Target, the PC4 C-terminal domain-containing protein (transcriptional coactivator p15) from Actinomycetota: MATKTARSKAIATPWGGAHAVEQLTLPQRAGEKRFATLVQLLETDKGERMVRFAYTTDGVSRRGPVTLKRRDLERLRAALAEHPGLAEALLGGGA
Starting design, a 91-residue minibinder: NEFERMLEDALEMARLAFAAGGPYNIFIASLAHVFWVKRARENGYSEREVARIARRFRRLARKYASPRDLRLYRELVRILARAYLGGDEEQ

Co-folded model of the target and the binder:
């Protein structure tokens, strides 16, 4: 297991290069097909943070990710605040 | 072109997400729908072509998602589209 100080490889984004400072893999199934969702916290050299969603098969990230910058995340939080049932379902805030 | 190839891969991700189901997968598919529509507009696609991209995501949802997940997807897309496609100019 790599140490916490080991940097991930640079990841190209529409806004330039960034590095994963944290990531997780969420195993998924679609019938018999297994895949995984990769969720990454990315950070640029200037400290700008982004969240990237991609899917993987056999550990290989596929093209077509969705990347949310800080303002996109702020708008998401605001939108979910108006919809507490959805927020709970997505974030697990009470059951 | 590269945009179209990435879009096809995003549609495949959405297909898998709709088929797998559950709030996280539907959220991811809904994000993909909204952000790829946004990206298409940024890349100069006409409103007709943007509408066609949106229809491709909706068709996948109708084909692969459960009725419950389909309702969730429609609700999420409405909310997310307001946040990212129609609400950018709030005062």
């Amino acid at each position: 297991m790599a140490t916490k100080t080991a940097r991930s490889k640079a990841i190209a984004t529409p806004w330039g290069g960034a590095h994963a400072v944290e990531q997780l893999t969420l195993p998924q199934r679609a019938g018999e097909k297994r895949f995984a969702t990769l969720v990454q916290l990315l950070e640029t050299d200037k400290g700008e943070r982004m969240v990237r969603f991609a899917y993987t098969t056999d550990g290989v990230s596929r093209r077509g990710p969705v990347t949310l910058k800080r303002r996109d995340l702020e708008r998401l939080r605001a939108a979910l605040a108006e919809h507490p049932g959805l927020a709970e379902a997505l974030l697990g805030g009470g059951a | 072109n590269e945009f179209e190839r990435m879009l096809e891969d995003a549609l495949e991700m959405a297909r898998l997400a709709f088929a797998a189901g559950g709030p996280y997968n539907i959220f991811i598919a809904s994000l993909a729908h909204v952000f790829w529509v946004k990206r298409a507009r940024e890349n100069g696609y006409s409103e007709r072509e943007v509408a066609r991209i949106a229809r491709r995501f909706r068709r996948l949802a109708r084909k692969y998602a459960s009725p419950r997940d389909l309702r969730l997807y429609r609700e999420l897309v409405r909310i997310l589209a307001r946040a990212y496609l129609g609400g950018d100019e709030e005062q």

The PC4 family is best known for binding single-stranded DNA. The site used here combined a sheet, a helical face and a loop. On the target's strands, Leu26, Phe35, Phe53, Tyr55, Val66 and Leu68 offered a largely greasy surface, with Gln28, Lys33 and Thr37 among them. Its helices added Asp72, Arg75, Leu76, Leu86 and Leu90, and the loop from Arg62 to Pro65 brought positive charge.

The starting binder met this surface with three of its helices. Helix 1 placed Met13 and Leu16 on the strands and Asp9 at target Arg63. Helix 2 ran Phe27, Ile28, Leu31 and Phe35 across the strands and the neighboring helix. Helix 4 contributed Leu76, Ile79 and Tyr84. No one measured binding: the structures and the effects reported below are both output from a structure prediction model.

## Step 1: Leu31 and Ile79

The first step was Leu31→Arg + Ile79→Phe. The variant is expected to be a much weaker binder than the starting design, which remained the working design. Leu31, in helix 2, had sat against target Phe53 and Leu68, while Ile79, in helix 4, had touched target His83. With both changes in place, the model gave no placement reliable enough to read new contacts from. A likely reason is that arginine's charge was poorly suited to the greasy patch under position 31, though the pair leaves the share of Phe79 open.

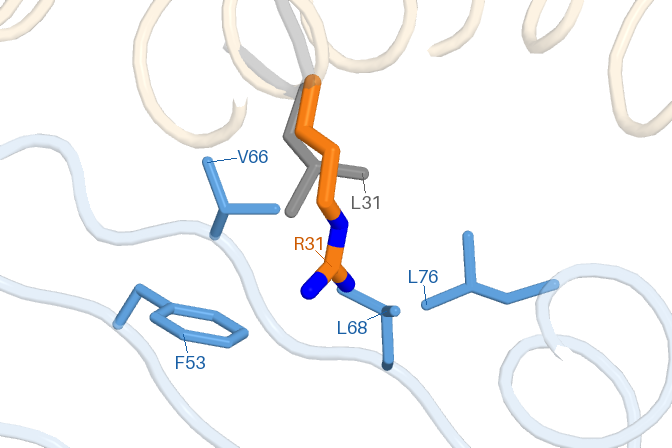
Close-up of Leu31→Arg laid onto the earlier design's pose, with the old side chain gray, the new one orange and target Phe53, Val66, Leu68 and Leu76 blue. Only one of the repeated predictions is pictured each time, with dashes for its possible hydrogen bonds; the description keeps to bonds found in a majority of the models.

## Step 2: Ala83

This step made one change, Ala83→Val in helix 4. It is expected to give a stronger binder, and it became the working design. Ala83 had made only slight contact with target Arg75. Val83 lay firmly against that residue, and its backbone hydrogen-bonded to it. The larger side chain probably helped by covering more of Arg75. Away from the change, binder Glu2 also formed a salt bridge with target Arg63, a gain that the new valine does not obviously explain.

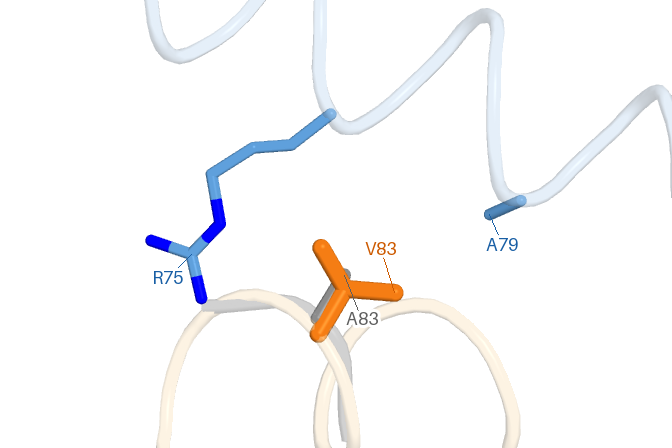
Close-up of Ala83→Val beside target Arg75 and Ala79.

## Step 3: Leu16 and Ala20

Two helix 1 residues changed together: Leu16→Glu + Ala20→Gly. The prediction was a much weaker binder, so the working design stayed as it was. Leu16 had nestled among target Lys33, Phe35 and Tyr55, and Ala20 had also rested on Phe35. Neither new residue could be placed with confidence. Glutamate's charge probably fitted badly beside the two aromatic rings, even with Lys33 nearby, but the effect of Gly20 cannot be separated from it.

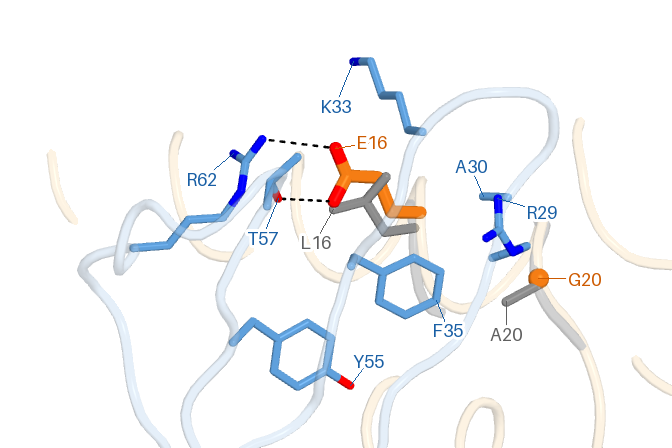
Close-up of Leu16→Glu and Ala20→Gly, with target Arg29, Ala30, Lys33, Phe35, Tyr55, Thr57 and Arg62.

## Step 4: Tyr24 and Trp36

In helix 2, the step combined Tyr24→Leu + Trp36→Tyr. Together they are expected to make a stronger binder, and both were carried forward. Position 24 lost contact: Tyr24 had lain against target Leu26 and Thr37, whereas Leu24 only grazed Leu26. Position 36 gained it. Trp36 had touched target Gly64, while the side chain of Tyr36 hydrogen-bonded to the backbone of Gly64 and Pro65 and also rested on Pro65. Tyrosine's hydroxyl may account for the improvement, but the two changes were not tested apart.

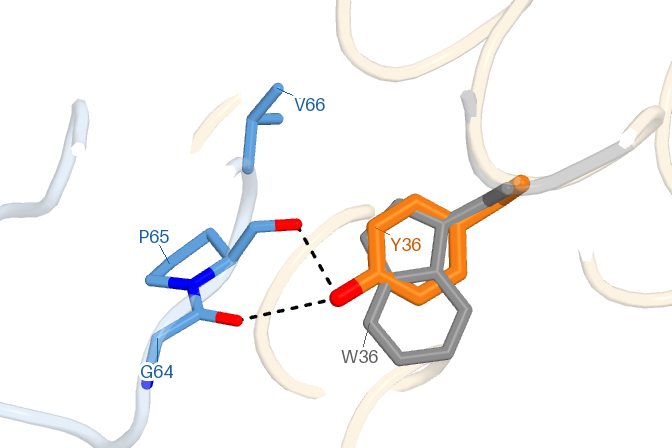
Close-up of Trp36→Tyr at target Gly64, Pro65 and Val66.

## Step 5: Ala10 and Leu31

Here the changes were Ala10→Gly + Leu31→Met, in helices 1 and 2. The result is expected to be a weaker binder, and the working design was kept. Ala10 had only brushed target Pro65, and Gly10 had no lasting contact. Leu31 had covered target Phe53 and Leu68, but Met31 reached only Leu68. Nearby, binder Phe27 picked up Phe53 while binder Phe35 let go of Leu68. Methionine's different shape may have filled this spot less well than leucine, although the pair alone could not show which change mattered.

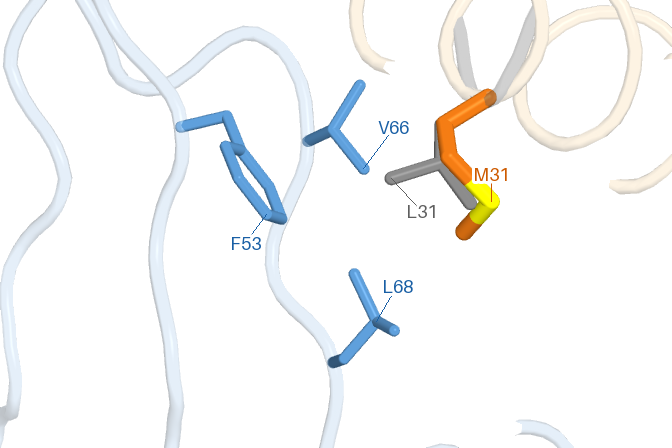
Close-up of Leu31→Met over target Phe53, Val66 and Leu68.

## Step 6: Met13 and Ala19

Helix 1 took two smaller side chains, Met13→Val + Ala19→Gly. This pair is expected to be a much weaker binder and was not adopted. Met13 had spanned target Ala54, Tyr55 and Pro65; Val13 kept only Tyr55. Ala19 had rested on target Ala30, and Gly19 scarcely met it. Binder Glu12 also lost Tyr55, while Asn25 gained a hydrogen bond to Tyr55 and Ile28 moved against it. Those gains evidently did not compensate, perhaps because the smaller side chains covered less of the surface.

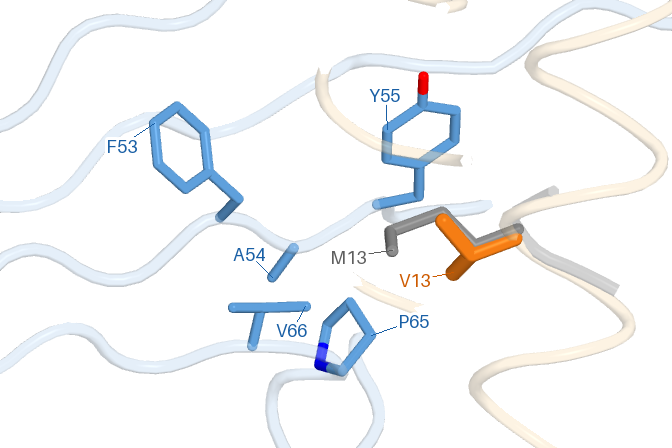
Close-up of Met13→Val near target Phe53, Ala54, Tyr55, Pro65 and Val66.

## Step 7: Tyr36 and Ile79

The next step joined Tyr36→Ile + Ile79→Val. It is expected to bind about as well as the working design, which was retained. Ile36 lost the hydrogen bonds to the backbone of target Gly64 and Pro65, along with the contact on Pro65. Val79 still touched target His83 and added Leu86. Elsewhere, binder Met6 reached Pro65, Leu31 exchanged Leu68 for Val66, and Phe35 gave up Val66. These small gains may have offset the loss at position 36.

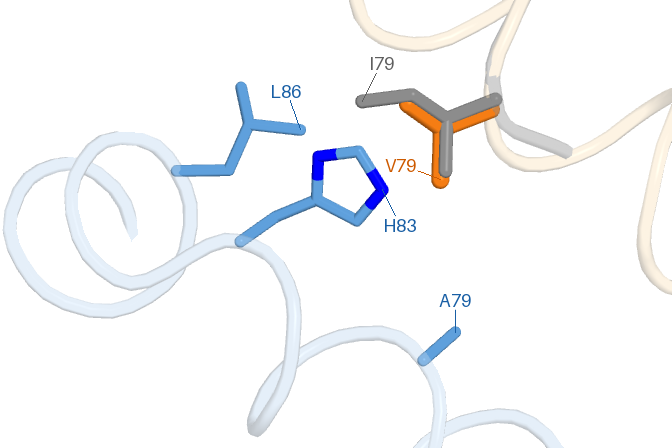
Close-up of Ile79→Val beside target Ala79, His83 and Leu86.

## Step 8: Glu89

Glu89→Arg reversed a charge in the loop near the binder's C-terminal end. No real difference in binding is expected, and the working design did not change. Neither Glu89 nor Arg89 had a steady contact with the target. That distance probably explains why even a full charge reversal had so little effect.

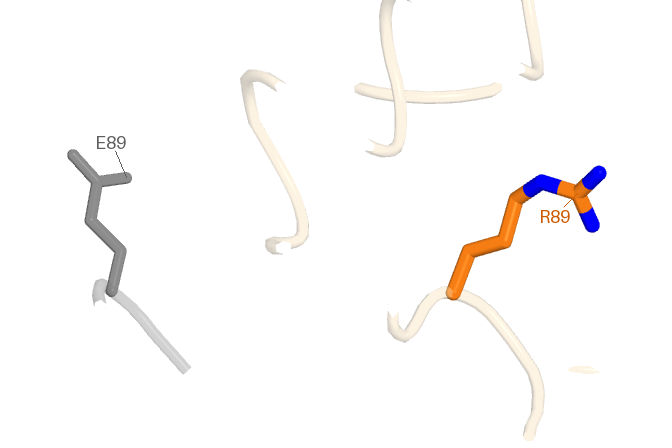
Close-up of Glu89→Arg, with the old binder laid onto the new pose and no target residue close enough to be drawn.

## Step 9: Arg5 and Met13

Two helix 1 positions received aromatic residues, Arg5→Trp + Met13→Phe. The variant is expected to be level with the working design, which stayed in place. Arg5 had been close to target Arg63, a pairing of like charges; Trp5 removed that clash of charge but made only faint contact there. Phe13 kept target Ala54 and Tyr55 and lost Pro65. Phenylalanine is also large and greasy, which may be why it held most of methionine's contacts.

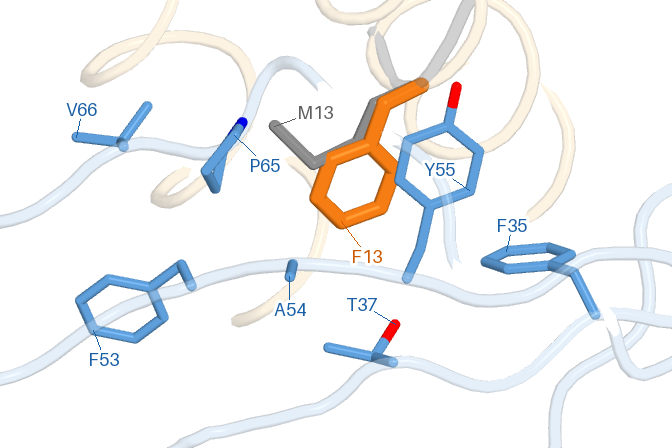
Close-up of Met13→Phe, with target Phe35, Thr37, Phe53, Ala54, Tyr55, Pro65 and Val66.

## Step 10: Phe27 and Leu76

Phe27→Met + Leu76→Phe altered helices 2 and 4. Predicted binding was about the same, so neither change was carried forward. Phe27 had lain against target Leu76 and Leu90, and Met27 kept only Leu90. The binder's own Leu76 had touched target Leu86 and Leu90, and Phe76 kept only Leu86. Each position lost one contact but remained greasy against a greasy part of the target, which may be why the cost was too small to show.

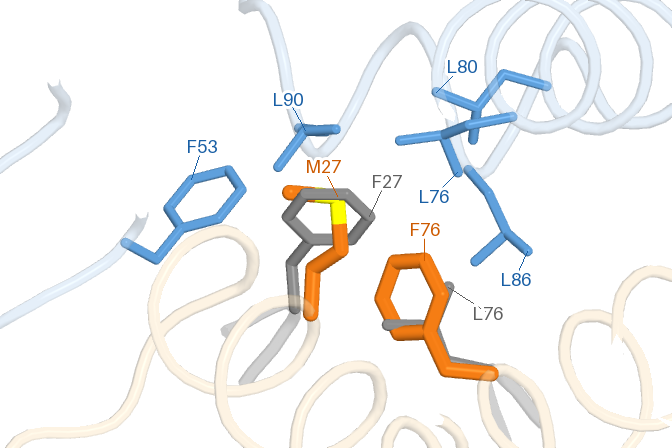
Close-up of Phe27→Met and Leu76→Phe around target Phe53, Leu76, Leu80, Leu86 and Leu90.

## Step 11: Ala10

Ala10→Gly was now tried by itself. It is expected to leave binding essentially unchanged, and the working design stood. A faint touch on target Pro65 became a faint touch on Gly64, and the side chain of binder Asp9 gained a hydrogen bond to the backbone of target Arg63. Since Gly10 alone cost nothing noticeable, the weaker prediction in step 5 more likely came from Met31.

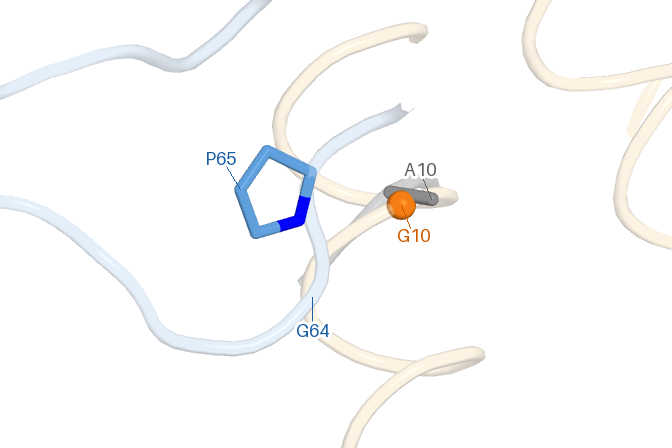
Close-up of Ala10→Gly near target Gly64 and Pro65.

## Step 12: Leu16 and Leu31

This step replaced two leucines, Leu16→Asn + Leu31→Lys. The outcome is expected to be a much weaker binder, leaving the working design unaltered. Leu16 had sat among target Lys33, Phe35 and Tyr55, and Leu31 on Phe53 and Leu68. The model could not position either replacement dependably. Polar asparagine and charged lysine probably both suited these greasy surroundings poorly, but their separate costs are unknown.

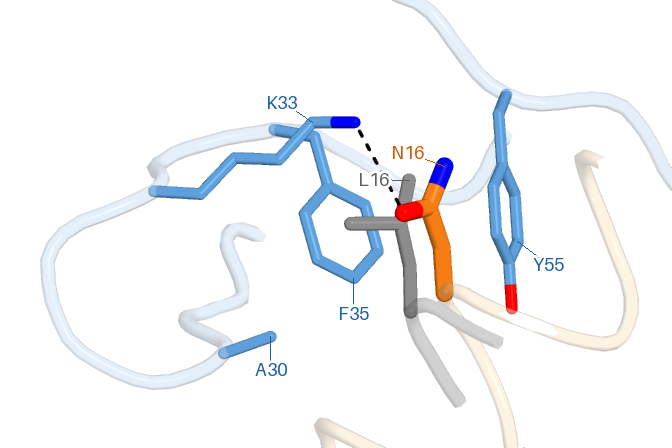
Close-up of Leu16→Asn with target Ala30, Lys33, Phe35 and Tyr55.

## Step 13: Tyr84

Tyr84→Leu was a lone change in helix 4. It is expected to make a weaker binder and was set aside. The side chain of Tyr84 had hydrogen-bonded to the backbone of target Asp72 while resting against that residue. Leu84 kept the contact but, having no hydroxyl, could not keep the bond, which is the likeliest reason for the loss. Binder Phe35 also came away from target Leu68 and Asp72, while Leu31 gained Val66.

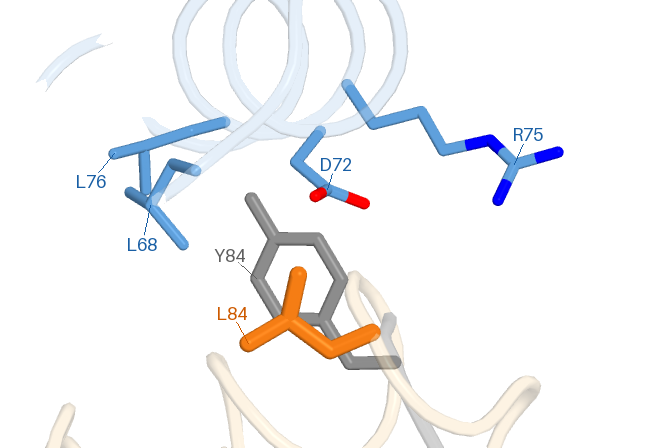
Close-up of Tyr84→Leu near target Leu68, Asp72, Arg75 and Leu76.

## Step 14: Ala20 and Tyr84

Leu84 returned with a partner in Ala20→Trp + Tyr84→Leu. The pair is expected to be a much weaker binder, and the working design was kept. Trp20 touched more of the target than Ala20 had, adding Gln28, Arg29 and Ala30 to Phe35. Leu84 again lost the hydrogen bond to Asp72. Binder Ala19 left Ala30, and Phe35 left Leu68 and Asp72, despite small gains by Leu24, Ile28 and Val83. Leu84 alone had cost less, so Trp20 probably added harm. The contacts do not show how, though its bulk is a plausible cause.

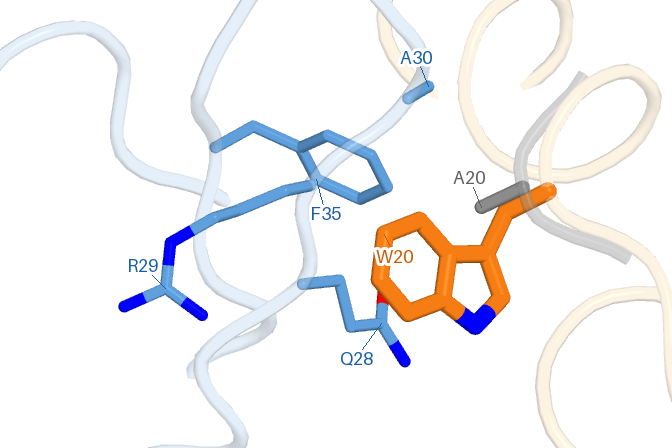
Close-up of Ala20→Trp against target Gln28, Arg29, Ala30 and Phe35.

## Step 15: Ala20 and Val83

Ala20→Lys + Val83→Asp put a charge on helix 1 and another on helix 4. This variant is expected to be a much weaker binder and was not kept. Ala20 had rested on target Phe35; Val83 had covered target Arg75 and hydrogen-bonded to it through its backbone. Neither new side chain had a trustworthy position. Lysine's charge probably sat poorly against Phe35. Asp83 might have been expected to attract Arg75, so its part in the failure remains unclear.

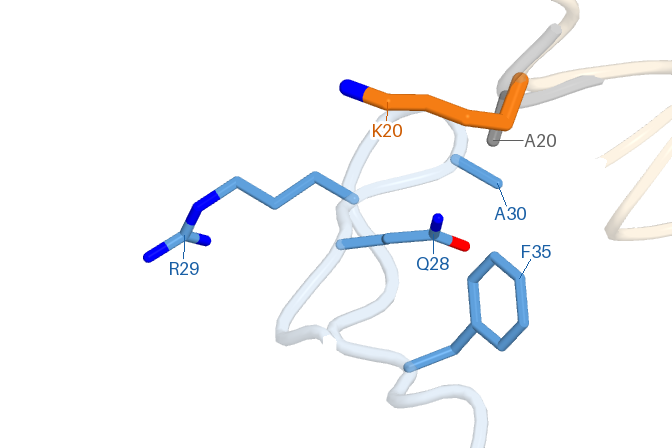
Close-up of Ala20→Lys near target Gln28, Arg29, Ala30 and Phe35.

## Step 16: Ala17 and Glu75

The changes were Ala17→Asn + Glu75→Leu, in helices 1 and 4. Together they are expected to give a stronger binder, and they entered the working design. Ala17 had lacked a steady contact, whereas Asn17 lightly met target Gln28, Phe35 and Thr37. Glu75 had just reached target Leu86, and Leu75 touched nothing on the target. Binder Glu2 settled against Arg63, while Pro23 lost Leu90. Asparagine's polarity may suit Gln28 and Thr37, but such slight contacts do not fully explain the gain, nor do they reveal what Leu75 contributed.

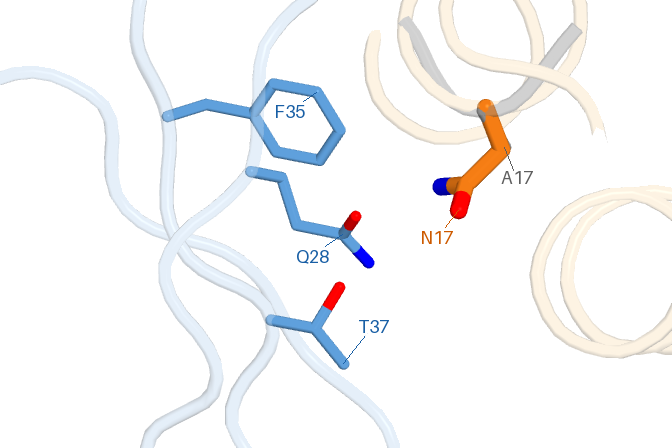
Close-up of Ala17→Asn beside target Gln28, Phe35 and Thr37.

## Step 17: Leu31 and Tyr36

Helix 2 changed twice, through Leu31→Ala + Tyr36→Asp. The variant is expected to be a much weaker binder, so the working design held. Leu31 had covered target Phe53 and Leu68, and the small Ala31 met only Val66. Tyr36 had rested on Pro65 and hydrogen-bonded to its backbone, but Asp36 had no steady contact. Binder Glu2, Met6 and Asp9 also lost their contacts with Arg63, Gly64 and Arg62. New contacts by Pro23 and Phe27 did not make up for this. The loss of greasy cover at position 31 probably contributed.

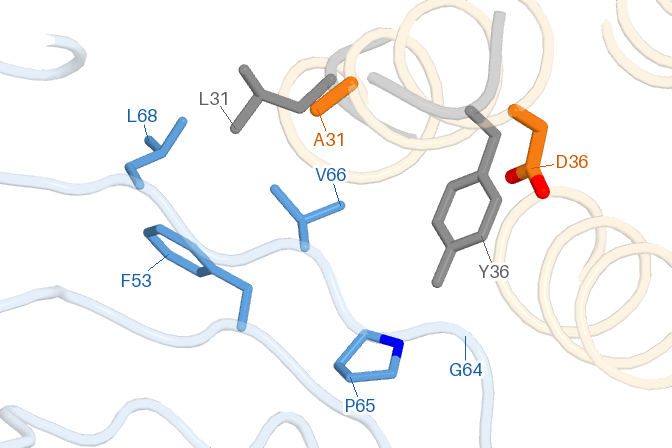
Close-up of Leu31→Ala and Tyr36→Asp, with target Phe53, Gly64, Pro65, Val66 and Leu68.

## The final design

The working design from step 16 was the overall best. It carried Ala17→Asn, Tyr24→Leu, Trp36→Tyr, Glu75→Leu and Ala83→Val, and it is expected to be a much stronger binder than the starting design.

Final design: NEFERMLEDALEMARLNFAAGGPLNIFIASLAHVFYVKRARENGYSEREVARIARRFRRLARKYASPRDLRLYRLLVRILARVYLGGDEEQ

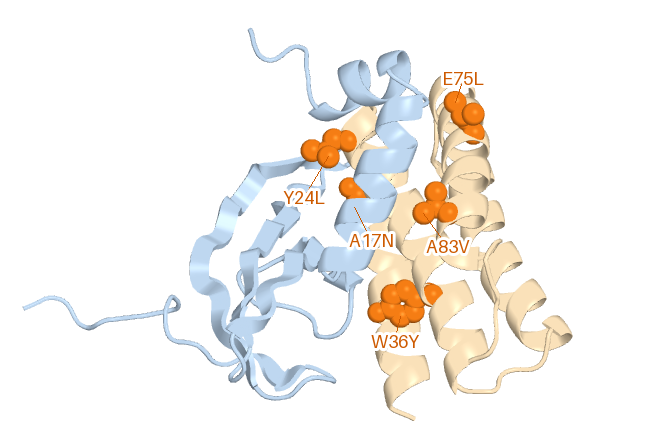
The whole final complex, with the target pale blue, the binder pale orange and the side chains that differ from the starting design shown as orange spheres.

## What this target wants from a binder

The predictions favored a greasy core facing the target's strands. Position 31 was the most consistent: leucine over Phe53 and Leu68 outdid arginine, methionine, lysine and alanine, although each was tested within a pair. Leu16, against Phe35 and Tyr55, also appeared worth keeping, since both pairs that made it polar or charged fared much worse. Position 13 favored a large greasy residue; methionine and phenylalanine seemed interchangeable, while valine appeared only in a failed pair.

Ala20 is best left small but not reduced to glycine. Glycine, tryptophan and lysine all appeared in much weaker pairs, with the evidence clearest against tryptophan. Positions 27, 76 and 79 were more forgiving of one greasy residue for another, though Phe79 occurred in a pair that failed.

At the edges, specific contacts counted. Tyr84, bonded to the backbone of Asp72, and Val83, covering Arg75, had the firmest support because each was tested alone. Tyr36 suited the Gly64–Pro65 loop, but isoleucine was tolerated there in a pair. Acidic Glu2 and Asp9 matched the positive charge of Arg62 and Arg63, although neither was itself varied. Asn17 and Leu75 were favored only as a pair.

The main things to avoid are charged or polar residues at positions 16 and 31, smaller ones at 31, and bulk at 20. Changes far from the target, such as at position 89, offered little.